Tuning a nanobody against a bacterial DUF2203 protein

The target is a bacterial DUF2203 domain-containing protein: MSAVPFRRYFTVEEARALLPTLRPLIQRVQQIAHELGADFGQRKLLSVWSRAIENGGNPLASRLWKCLHELMECLQQIHATGALVKDVRLGLVDFPHWRDGRAVFLCWRCDEDDIYFWHELDAGYRGRQPL

The starting nanobody is: QVQLQESGGGLVQAGGSLRLSCAASGSTSSLFYMGWYRQAPGKEREQVAGIVRRRGTYYADSVKGRFTISRDNDTVYLQMNSLKPEDTAVYYCAALEMDEDTGSKLLHYWGQGTQVTVSS

The site is mostly helical and rich in hydrophobic residues, including the target's W49, W65, L68, L71, M72 and L75, with V88 and R89 in a loop. The nanobody meets it with all three CDR loops and part of its framework. Numbering runs sequentially along each chain. All structures and outcomes here are computed predictions, unverified by experiment.

We begin with Y33→K and I51→F, and predicted recognition of the target is far poorer. The binder's Y33, in CDR1, rests against the target's W65 and L68, while I51 in CDR2 only grazes W65. The variant has no reliable pose to inspect. A charge beside those hydrophobic residues could be costly, but so could the bulkier ring at 51.

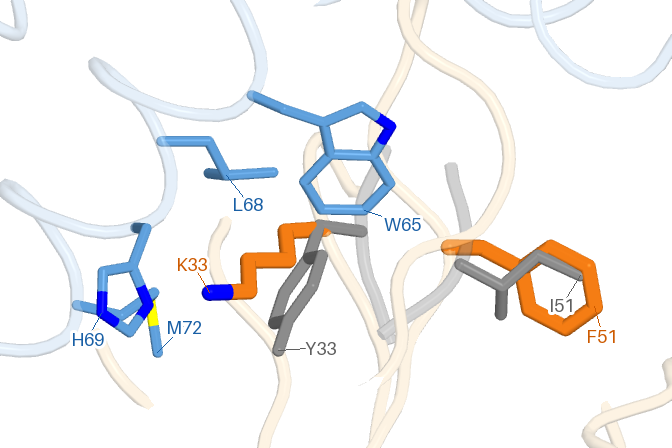
Y33→K and I51→F overlaid on the earlier pose near the target's W65 and L68, with old side chains gray, new ones orange and target residues blue. Each close-up shows one of several predicted models, with close polar atoms joined by dashes; a bond that most other predictions lack is treated as absent in the text.

Given H108→P in CDR3, the variant is expected to surpass the running best in binding. Histidine touches the target's L75, and proline touches both L75 and M72. A compact, nonpolar ring plausibly suits this patch, and it may also stiffen the loop. P108 carries forward.

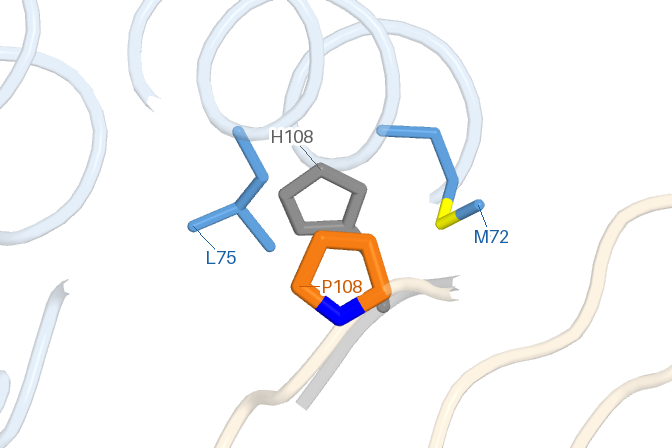
H108→P by the target's M72 and L75, with the old binder overlaid on the new pose.

At the same position, P108→R weakens predicted binding. Arginine keeps the target's M72 and hydrogen-bonds to Q76, but gives up L75. The binder's Y37 also loses its hydrogen bond to the target's H69. The new polar contact apparently cannot repay these losses.

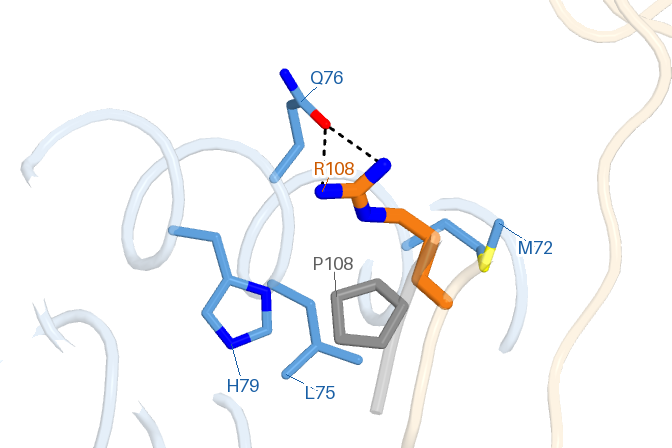
P108→R beside the target's M72, L75 and Q76.

Next comes the binder carrying G103→L in CDR3, which outperforms the running best in modelled binding. Glycine merely brushes the target's Q42, whereas leucine reaches A33, and the binder's S104 gains contact with the target's R89. The likely benefit is extra hydrophobic surface where there was no side chain. L103 stays.

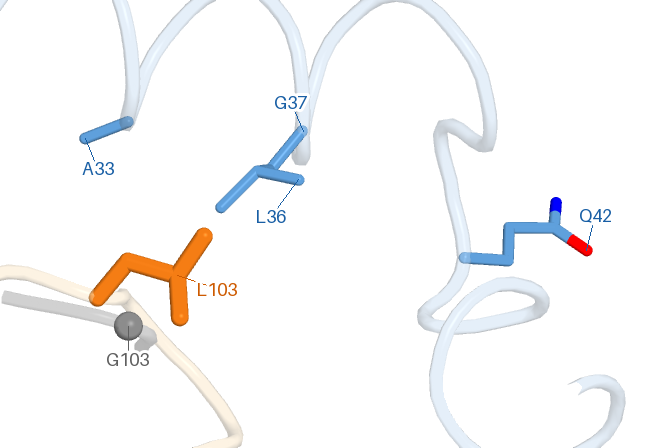
G103→L near the target's A33, L36 and Q42.

Together, I51→L and L106→Y are predicted to be about neutral for binding. Position 51 still hardly meets the target's W65. In CDR3, tyrosine keeps leucine's contacts with the target's L71 and V88 and adds A33, but the binder's L103 loses A33, so this may be just a handover. Neither mutation is kept.

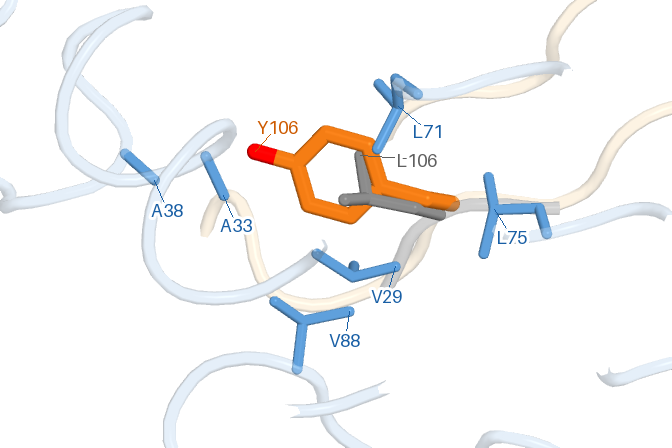
L106→Y among the target's A33, L71 and V88.

In the variant with V52→I and Y58→A, both in CDR2, predicted recognition is poorer. Isoleucine keeps the target's W49 but trades W65 for L64 and L68. Alanine keeps tyrosine's contact with W65 and loses N55. The binder's F32 also shifts off W49. Either the added bulk or the missing ring could be responsible.

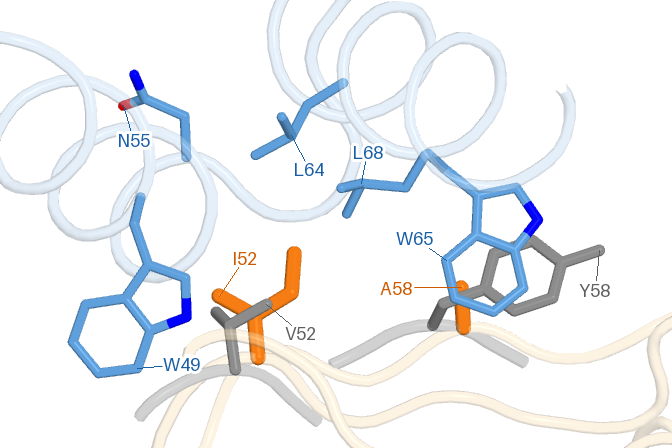
V52→I and Y58→A around the target's W49, N55 and W65.

With F32→L in CDR1, the variant is expected to fall short of the running best in binding. Phenylalanine lies against the target's W49, while leucine meets L46 instead. Both side chains are hydrophobic, which suggests that the aromatic ring's shape matters beside the tryptophan.

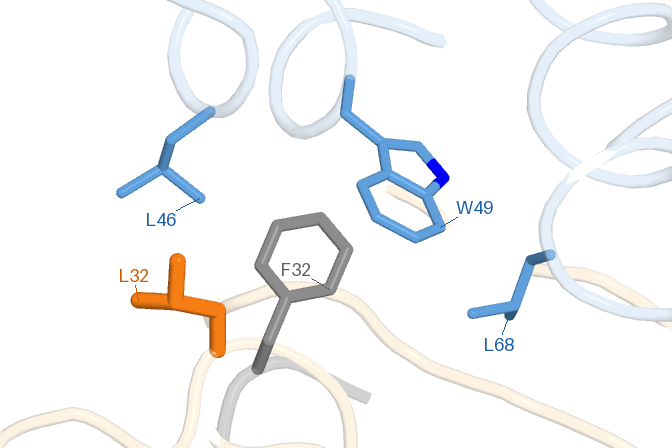
F32→L near the target's L46 and W49.

Pairing G56→L with L106→F strengthens predicted binding. In CDR2, leucine turns glycine's glancing approach into contact with the target's W49, A52, E54 and W65. Phenylalanine at 106 retains the target's L71 and V88 and adds A33 and L75, though the binder's L103 lets go of A33. Both seem to fill hydrophobic space, and the credit cannot be divided. Both carry forward.

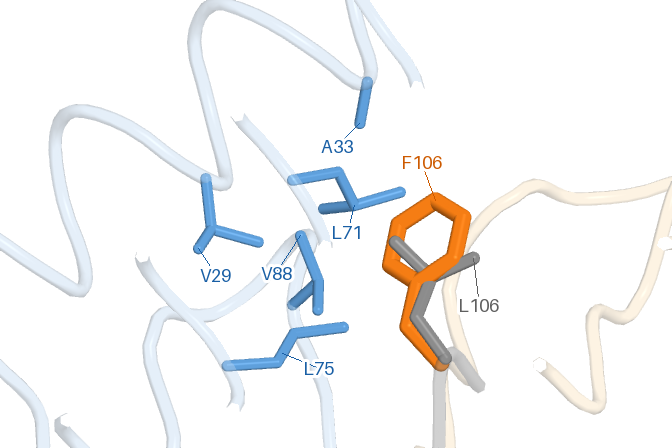
L106→F among the target's A33, L71, L75 and V88.

The binder carrying R53→Y and Y58→F in CDR2 underperforms the running best in modelled binding. Arginine lies against the target's W49, but tyrosine only skims L45. Phenylalanine at 58 keeps W65 and exchanges N55 for A61 and L64. The binder's F32 and V52 also leave W49, so uncovering that tryptophan is a plausible cost.

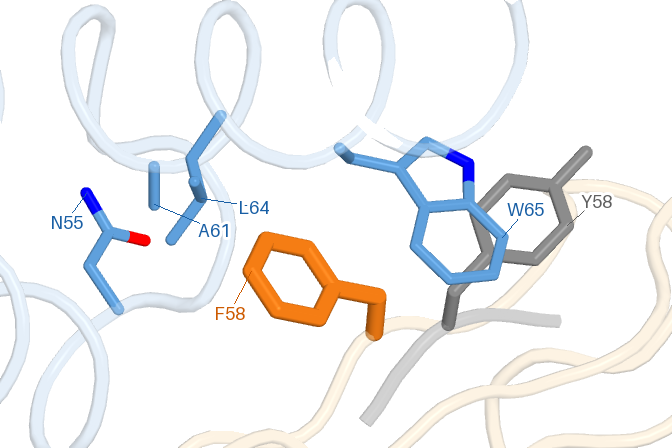
Y58→F near the target's N55, A61, L64 and W65.

The combination of Y59→P and E100→K is a predicted loss for binding. Y59, in CDR2, touches the target's E54 and makes a backbone hydrogen bond to N55, while E100 in CDR3 touches L46. Neither replacement holds a stable contact. Proline lacks a backbone NH and lysine reverses the charge, so either could be disruptive.

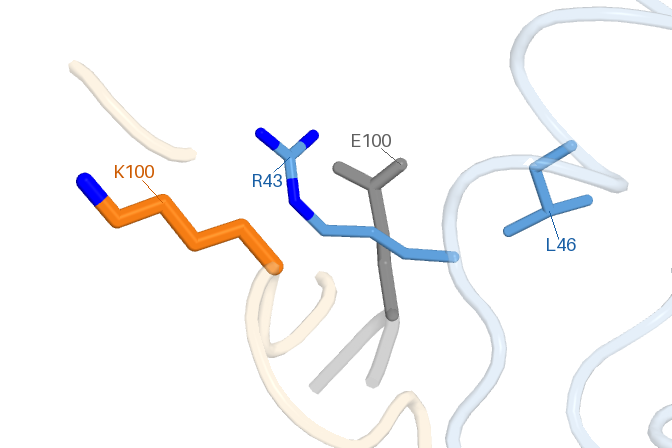
E100→K near the target's R43 and L46.

With E100→H and F106→W, recognition is again predicted to be poorer. Histidine loses the target's L46. Tryptophan keeps A33, L71 and V88 but swaps L75 for L36, and the salt bridge from the binder's R45 to the target's E73 disappears. The larger ring may fit less well, though this step cannot separate it from the change at 100.

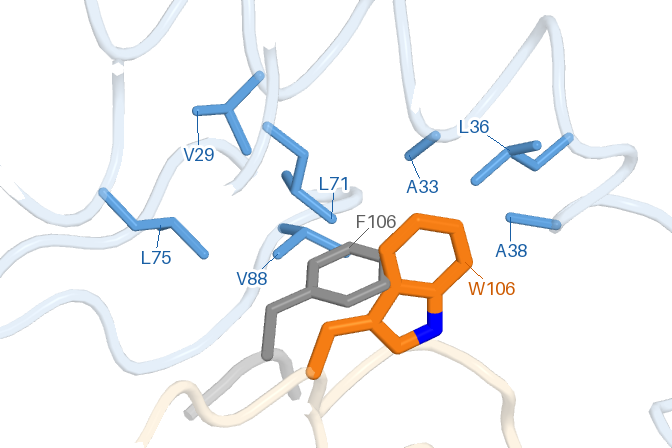
F106→W among the target's A33, L36, L71, L75 and V88.

Given E100→A alone, the variant is expected to bind less well than the running best. Alanine loses the target's L46 and only just reaches Q42. Lysine and histidine lose L46 too, so length alone seems insufficient. Glutamate's charge may help position it, although the contacts show no salt bridge to support that idea.

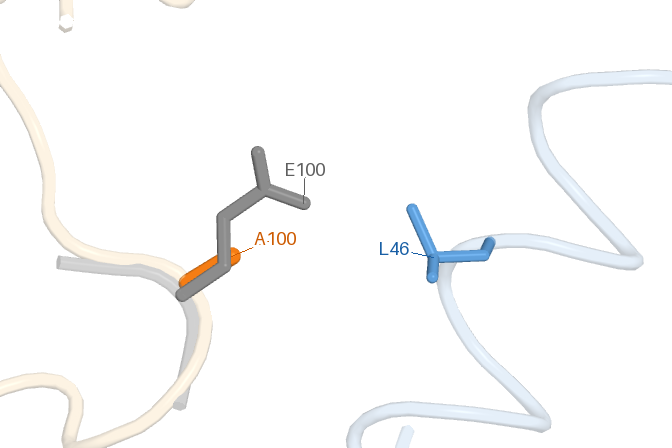
E100→A beside the target's L46.

Combining F32→Q with A94→I greatly weakens predicted binding. The binder's F32 by now spans the target's L46, W49 and L68, and polar glutamine holds none of them. At the base of CDR3, isoleucine firms up alanine's faint contact with the target's M72. Losing the ring fits the earlier leucine result, but crowding at 94 could contribute.

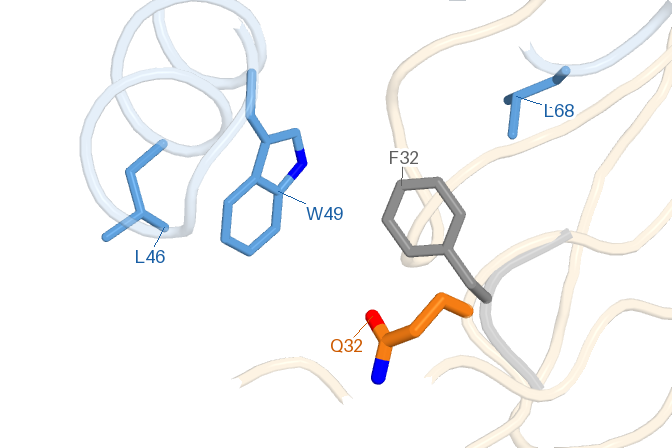
F32→Q near the target's L46, W49 and L68.

The binder carrying P108→V trails the running best in modelled binding. Valine touches the target's M72 and L75 just as proline does, so local contacts do not explain the drop, and hydrogen bonds elsewhere are both gained and lost. Since histidine and arginine also fare worse, proline's backbone constraint may be what counts.

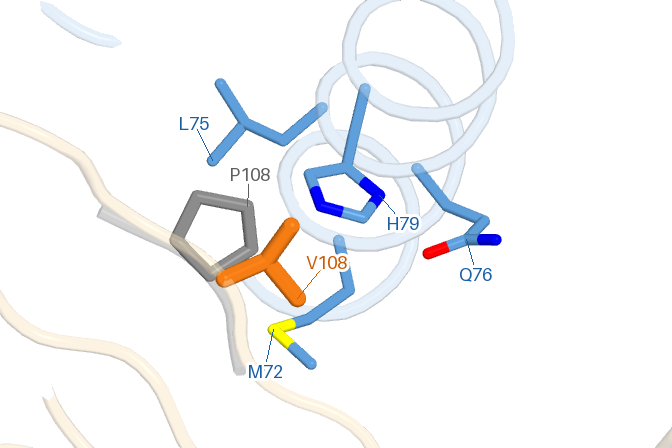
P108→V beside the target's M72 and L75.

Changing R53→F and T57→W in CDR2 is a predicted loss for binding. Phenylalanine preserves arginine's contact with the target's W49, though the binder's F32 loses it. T57 hydrogen-bonds to the target's I53, N55 and W65, largely through backbone, while tryptophan manages only a light touch on W65. Its bulk probably upsets that pairing, but position 53 may share the cost.

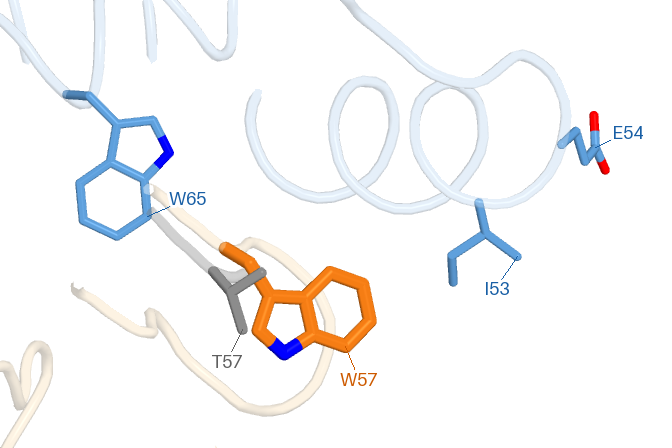
T57→W near the target's I53, E54 and W65.

The best design overall combines G56→L, G103→L, L106→F and H108→P. It is predicted to bind far better than the start, with a confidently modelled interface.

Its sequence is: QVQLQESGGGLVQAGGSLRLSCAASGSTSSLFYMGWYRQAPGKEREQVAGIVRRRLTYYADSVKGRFTISRDNDTVYLQMNSLKPEDTAVYYCAALEMDEDTLSKFLPYWGQGTQVTVSS

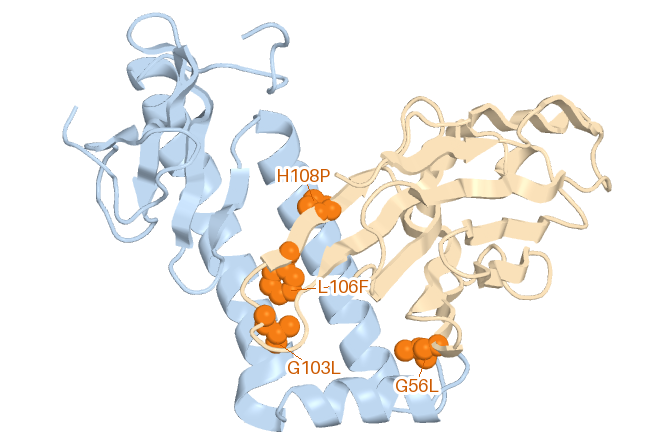
The final complex, with the target pale blue, the binder pale orange and side chains that differ from the start as orange spheres.

For this target, the predictions favor well-fitted hydrophobic side chains. In CDR3, that means proline at 108 over the target's M72 and L75, leucine at 103, which ends up against L36, and phenylalanine at 106 among A33, L71, L75 and V88. Around the target's W49 and W65, they favor an aromatic ring at binder position 32 and leucine at 56, although L56 and F106 are supported only as a pair.

They also favor keeping the binder's E100 beside the target's L46 and, on evidence from paired mutations, retaining Y33, V52, R53, Y58 and the hydrogen-bonding T57 and Y59. The changes to avoid are those that put polar or charged groups in place of the CDR1 rings, uncover the target's W49, or disturb the backbone pairing between CDR2 and the target's loop from I53 to N55.